Mutating a minibinder against a Sphingobium Rap1a domain protein

The target, a Rap1a immunity protein domain-containing protein from Sphingobium: MFETGATLLAKCRNKAPEYALACTAYVVGVVDGIRKDVFIGRARPVCWPDSMSAVEARRLTVAYLERWPDQRSAPASVLVSVALNERWPCQK

The starting design, a 93-residue minibinder: MDKAFERFKRRFKRILRRIKKEVRKKAKKFKMSESEVFNELFKLAMKEFKKSIKKFFSDNPDLDDDEQEIKKDATKDFMMDIIYDIYLDIMFD

Predicted complex (target, then binder):
């Protein structure tokens, strides 16, 4: 595990361009990793649209991390997933 | 030591399964959202983690500080994998 919610949020809040890039790149990497695992049958489906932008995924992730400070010790990849699932839940 | 830690993880997993049942029941009753389900799971699991790991170190007093930190981190990772899977199980039900 490379990032917690806390370490990711710190990068996303930093105004320096390299940290803005690091924040976005991490979130996109998590999304692509999960989609790869779904594609190869190693993870359950997600309902995130293919058209979801990097900007939108980052925004939802940051909003989630802001809203749930007590969860920030969890792996950032888990928190990205829950944040995006909240926006696009799969129907039963 | 490896056997003791593996037994500990099995016992802790059973605790997490009890949490699954409780949160599944609440989630259905109160129609909880994705974030609410995960928050409840994380809160309850962290509470049991702190209690369980403290007892494990008490039962194994020969572990030094470095070994304790390694076991604590491993248990937390183990817990996080399980509660994320539990969260998905609840939301897909």
């Amino acid at each position: 595990m490379f990032e917690t919610g806390a370490t990711l949020l710190a990068k996303c809040r930093n105004k320096a361009p390299e940290y803005a890039l690091a924040c976005t790149a991490y979130v996109v990497g998590v999304v692509d990793g999960i989609r790869k695992d779904v594609f190869i049958g190693r993870a359950r489906p997600v309902c995130w649209p293919d058209s979801m932008s990097a900007v939108e995924a980052r925004r939802l992730t940051v909003a989630y991390l802001e809203r749930w400070p007590d969860q920030r010790s969890a792996p950032a990849s888990v928190l990205v997933s829950v944040a995006l699932n909240e926006r696009w839940p799969c129907q039963k | 030591m490896d056997k003791a830690f593996e037994r500990f993880k099995r016992r802790f997993k059973r605790i997490l399964r009890r949490i699954k049942k409780e949160v599944r029941k609440k989630a259905k009753k109160f129609k909880m959202s994705e974030s609410e389900v995960f928050n409840e799971l994380f809160k309850l699991a962290m509470k049991e983690f702190k209690k369980s790991i403290k007892k494990f170190f008490s039962d194994n007093p020969d572990l030094d500080d470095d070994e304790q930190e390694i076991k604590k981190d491993a248990t937390k990772d183990f817990m996080m994998d399980i509660i994320y899977d539990i969260y998905l199980d609840i939301m897909f039900d």

The starting binder met the target with its second and third helices. Helix 2 lay against target Y64, W68, Q71, A74, V82 and E86, among others, while helix 3 ran from target P75 past V78 and S81 to the loop residue R44. All structures and binding effects described here were computed, not measured. Mutations always refer to the binder, and each candidate was built from and compared with the best design so far.

1. F38Q, F42Y and L88I together ranked far worse. In helix 2, F38 had rested against target Q71, V78 and V82, and F42 against Q71 and A74; L88, in helix 3, had touched target R44. The candidate could not be placed reliably, so its contacts were unknown. A polar glutamine plausibly suited the valines poorly, though any of the mutations could have contributed.

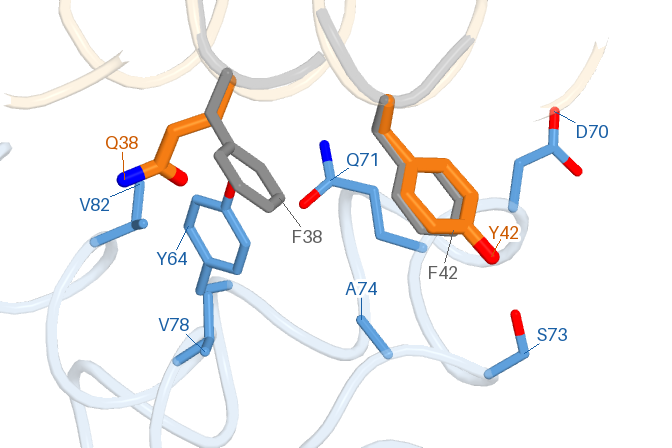
F38Q and F42Y laid onto the earlier pose near target Q71, A74, V78 and V82, with old side chains gray, new ones orange and target residues blue. Here and below, any dashes link polar atoms that lie close in one sampled model; a bond that most other predictions lack is treated as absent in the text.

2. Y84W, L88I and I90H were predicted to destabilize the complex greatly. Y84 had lain against target V78 and S81, hydrogen bonding to the serine. Tryptophan, larger and without a hydroxyl, kept V78 but exchanged S81 for P75. I88 lost hold of target R44, which H90 only grazed, and some helix 2 contacts loosened, suggesting a poorer fit overall.

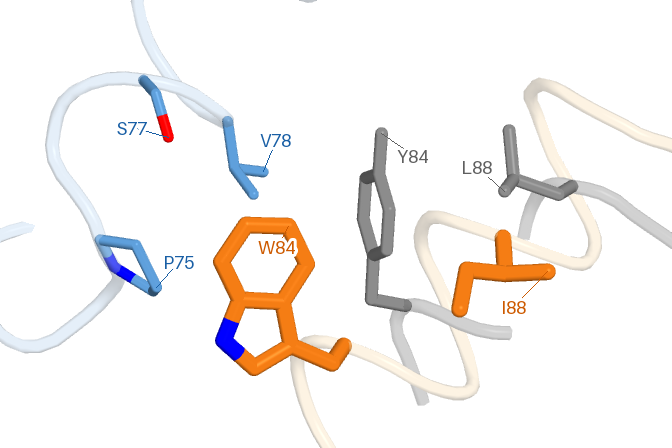
Y84W and L88I, with the old binder laid onto the new pose, near target P75, S77 and V78.

3. The candidate carrying E34I, F38M and L88I underperformed badly in silico. E34, in helix 2, had touched target N85, E86 and P89, but no dependable arrangement emerged for the new residues. Methionine kept position 38 hydrophobic, so the shape of the ring may have mattered, although L88I was again present.

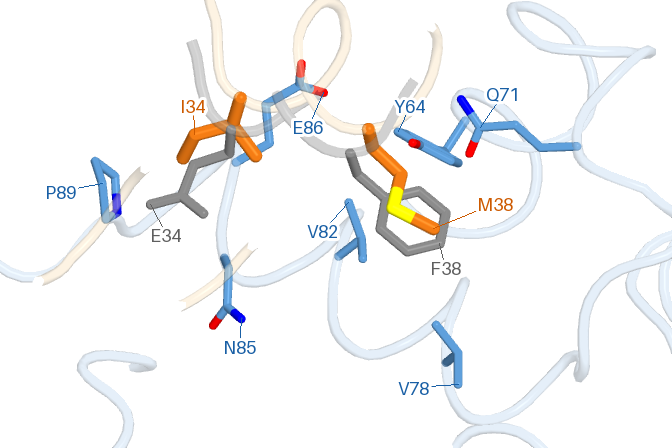
F38M and E34I beside target Q71, V78, V82, N85, E86 and P89.

4. E34Q, K76T and D89Y were predicted to diminish binding sharply. Q34 only brushed target N85 and E86, T76 lost a faint contact with target S73, and Y89 could not replace the aspartate's salt bridge to target R44. The binder shifted, gaining a bridge from its K43 to target D70 but losing the one from its D85 to R44. Leaving that arginine without its acidic partners probably cost more than the shift recovered.

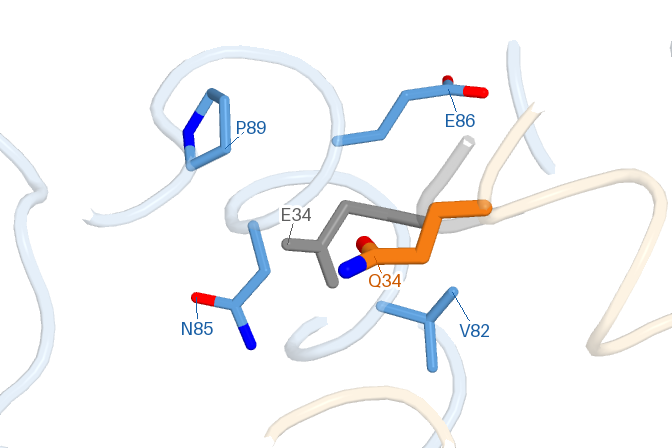
E34Q beside target V82, N85, E86 and P89.

5. With D85Y, F92W and D93V, the design ranked worse. Tyrosine removed the salt bridge from position 85 to target R44 and found no lasting partner. At the binder's tail, W92 lay against target R42 and A43, whereas F92 had touched R44 and C90, and V93 also reached R42. The binder moved, and these new contacts apparently did not offset the losses.

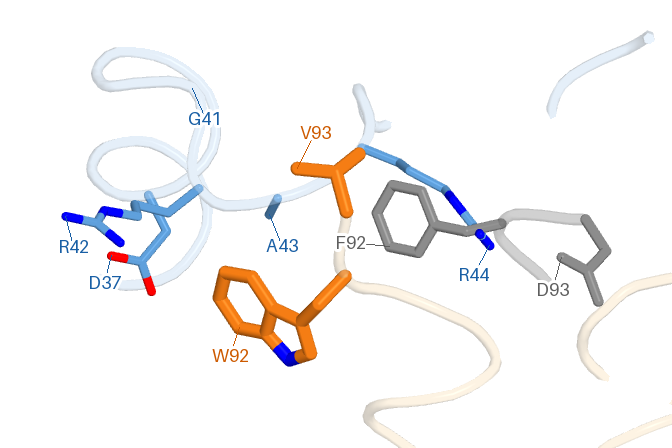
F92W and D93V, with the old binder laid onto the new pose, near target R42, A43 and R44.

6. M32L, M46N and D85E underperformed in silico. Loop position 32 and helix 2 position 46 had no persistent contact with the target before or after, and the longer E85 preserved the salt bridge to target R44. The contacts did not explain the decline.

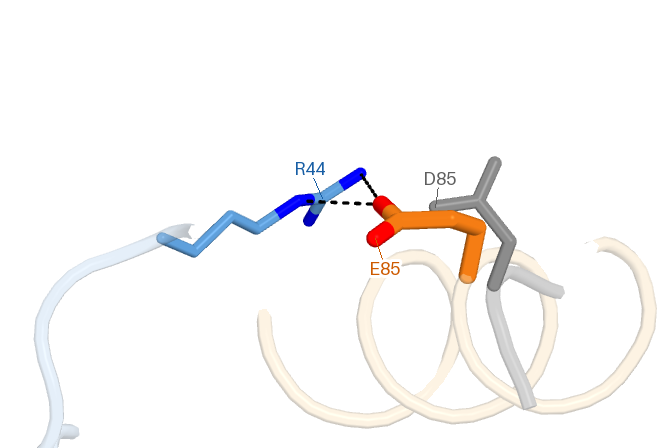
D85E beside target R44.

7. E34M alone was predicted to stabilize the complex, and it became the best design so far. Methionine touched the same target residues as glutamate: N85, E86 and P89. It probably helped by removing a negative charge beside E86 and offering the proline a flexible, nonpolar surface. Isoleucine and glutamine had also removed that charge, but their accompanying mutations prevented a fair comparison. Elsewhere, binder D93 gained a salt bridge to target R44, while binder Y84 and Y87 lost their hydrogen bonds to target S81 and N85, respectively.

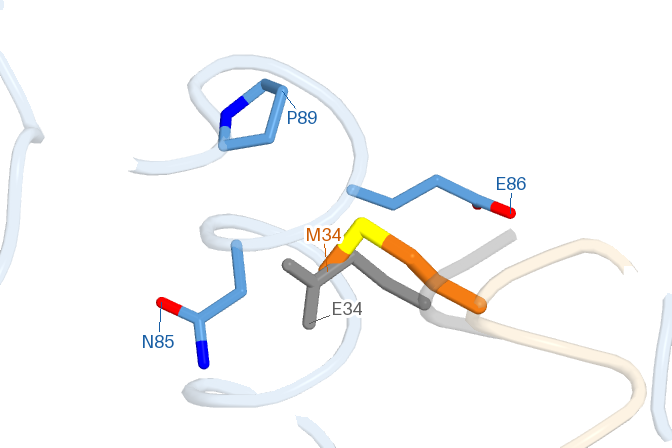
E34M beside target N85, E86 and P89.

8. D73S left the ranking essentially unchanged and was not kept. Neither aspartate nor serine at this helix 3 position engaged the target consistently. The bridge from binder D93 to target R44 disappeared, suggesting that it had contributed little.

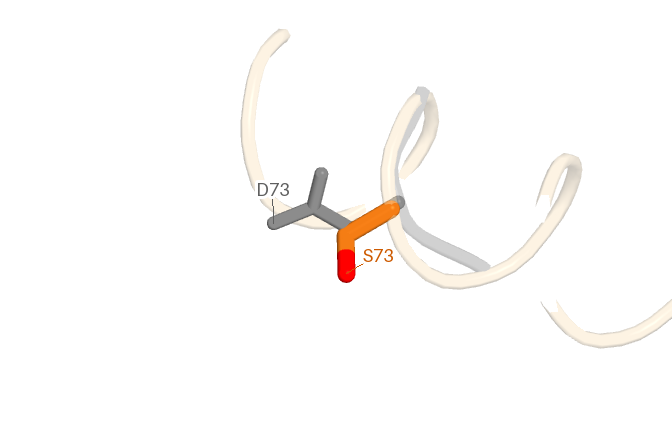
D73S, with no target residue close enough to be drawn.

9. S35A, D73S and D77Q performed about as well in silico as the best design so far, which was retained. In helix 2, alanine gave up the serine's hydrogen bond to target E86 but stayed against Y64 and W68, aromatic neighbours suited to a methyl group. Positions 73 and 77 remained clear of the target. The bridge from binder D85 to target R44 was also lost, with no evident net penalty.

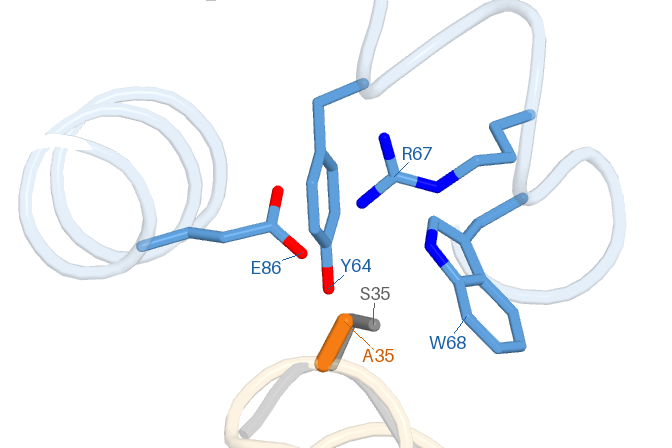
S35A among target Y64, R67, W68 and E86.

10. F38M, N39Y and D85Y were predicted to destabilize the complex severely. N39, in helix 2, had touched target W68 and hydrogen bonded to Q71. The candidate replaced this compact amide with a bulky ring while also removing the phenyl ring at 38 and the charge at 85. Its position on the target was too uncertain to tell these effects apart.

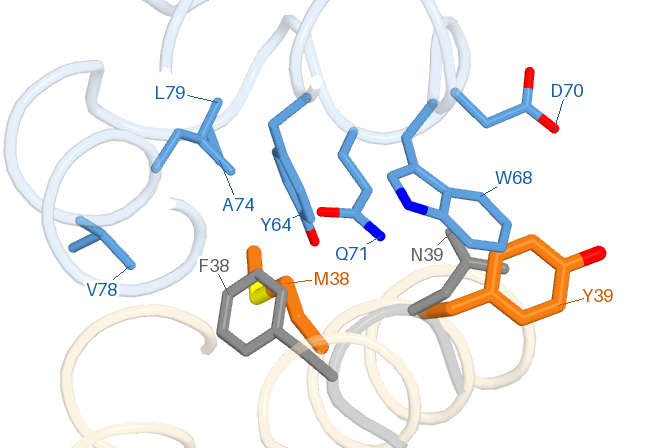
F38M and N39Y near target W68, Q71, V78 and L79.

11. S35A, M80G and F92N were predicted to boost binding, and all were carried forward. A35 again sat against target Y64 and W68. In helix 3, G80 only skimmed target P75 and V78, where methionine had rested, and N92 traded target P89 and C90 for a faint touch on R44. Meanwhile, binder F38 reached target L79, binder F42 reached target S73, and binder D73 and D77 hydrogen bonded to the backbone of target M1. Removing bulk may have let the helices settle differently, but no single mutation could be credited.

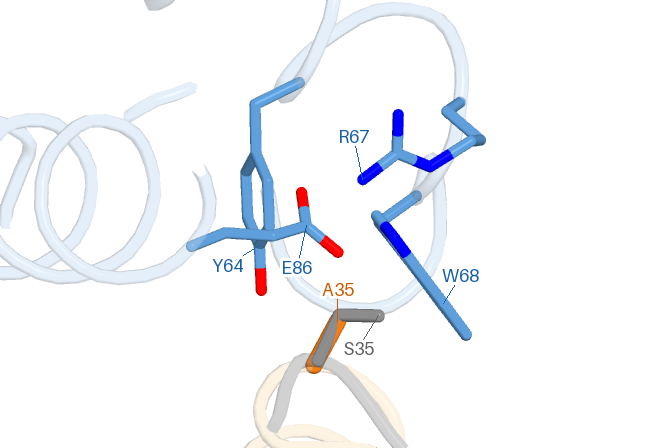
S35A with the surrounding target residues Y64, R67, W68 and E86.

12. The combination of N39H, D77Q and D85E ranked worse. H39 stayed against target W68 but moved from Q71 to D70, losing the hydrogen bond. Q77 touched target P75 instead of bonding to the M1 backbone, and binder D73 lost its bond there too. E85 kept the salt bridge to target R44 but not the backbone hydrogen bond. The loss of these polar links offered a likely explanation.

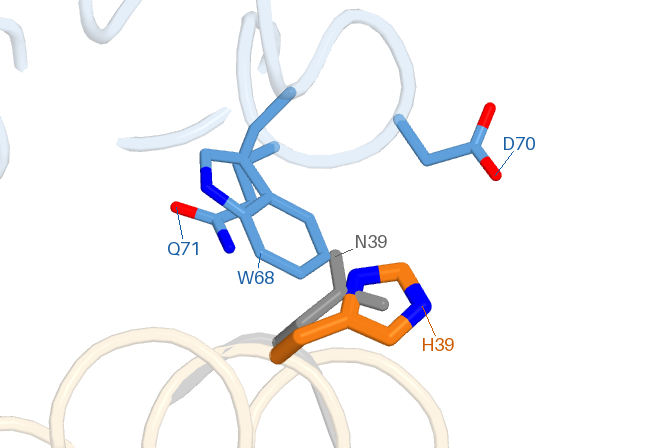
N39H beside target W68, D70 and Q71.

13. For N39Y, D73Q and D85L, the prediction was a steep drop in binding. The replaced residues had hydrogen bonded to target Q71, M1 and R44, respectively, and no trustworthy placement was found without them. Leucine could not pair with the arginine's charge, and tyrosine may have crowded the space beside target W68.

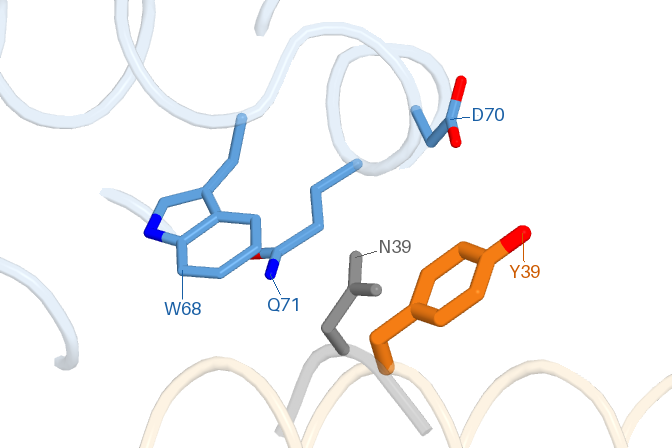
N39Y beside target W68, D70 and Q71.

14. F38H, D77S and Y84F ranked far worse. H38 hydrogen bonded to target Q71 and still touched V82, but lost V78 and L79, suggesting that a smaller, polar ring covered this hydrophobic patch poorly. F84 kept the tyrosine's contacts with target V78, S81 and V82, but lacked the hydroxyl that by then bonded to N85. S77 let go of target M1, as did binder D73 and K76.

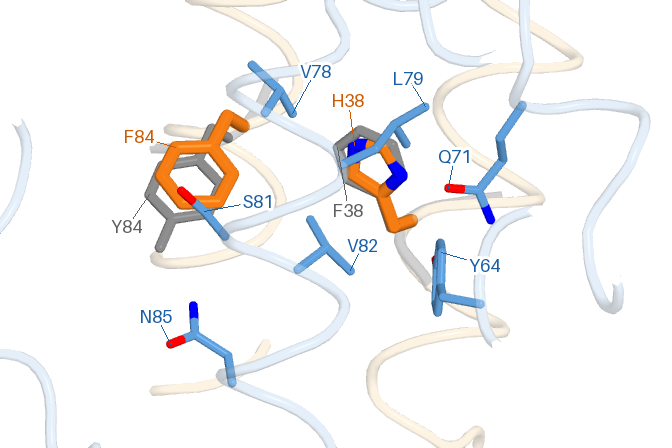
F38H and Y84F near target Q71, V78, L79, S81, V82 and N85.

15. A35K, F38M and L88I underperformed by a wide margin in silico, yielding no reliable model of the complex. Lysine put a long, charged chain where alanine had fitted against target Y64 and W68. F38M and L88I had each appeared only in poor candidates, so the lysine's own effect remained uncertain.

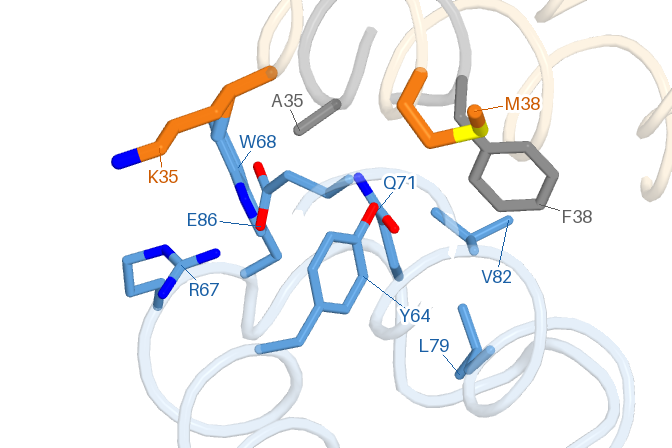
F38M and A35K near target Y64, W68, L79, V82 and E86.

16. M46N, K76M and D85E outperformed the best design so far in silico and were kept. N46, like the methionine before it, only grazed target S73, and E85 retained both the salt bridge and the backbone hydrogen bond to target R44. M76 kept the lysine's contact with target M1 and added P75, both nonpolar partners suited to methionine. M46N and D85E had featured in the weaker candidate 6, making K76M a plausible source of the gain, but the backgrounds differed and it was never tested alone.

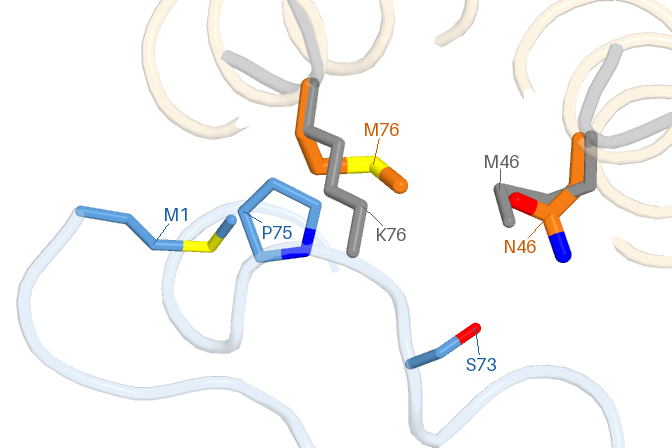
K76M and M46N near target M1, S73 and P75.

Candidate 16 was the best design overall, ranking far better than the start with a confidently predicted interface. It carried E34M, S35A, M46N, K76M, M80G, D85E and F92N.

Its sequence: MDKAFERFKRRFKRILRRIKKEVRKKAKKFKMSMAEVFNELFKLANKEFKKSIKKFFSDNPDLDDDEQEIKKDATMDFMGDIIYEIYLDIMND

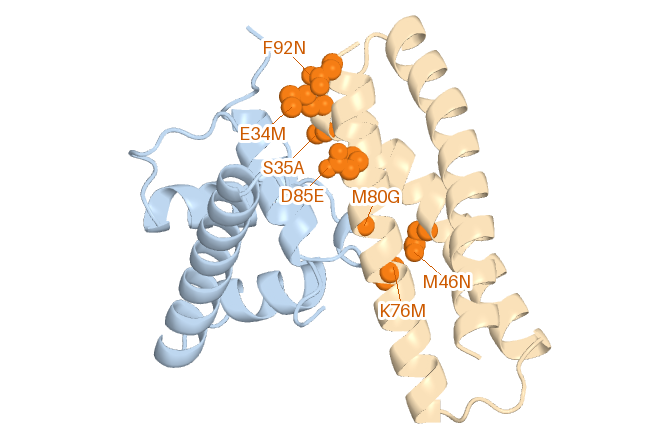
The final complex, with the target pale blue, the binder pale orange and side chains that differ from the start shown as orange spheres.

For this target, the predictions favored a hydrophobic centre with polar anchors around it. On binder helix 2, they favored methionine at 34 against target N85 and P89, the only gain traced to a single mutation, and a small residue at 35 beside target Y64 and W68. They retained F38 over target V78, L79 and V82, a compact amide at 39 bonding to target Q71, and F42 against target Q71, S73 and A74.

On helix 3, the preferred design had aspartates at 73 and 77 bonding to the backbone of target M1, methionine at 76 against target M1 and P75, and glycine at 80. Binder Y84 and Y87 covered target V82, while acidic residues at 85 and 89 flanked L88 around target R44. The predictions disfavored candidates that replaced F38 or Y84, put rings at 39, substituted isoleucine at 88, or placed uncharged residues at 85 or 89. Because those mutations always came with others, these were warnings about combinations, and each position's individual cost remained unknown.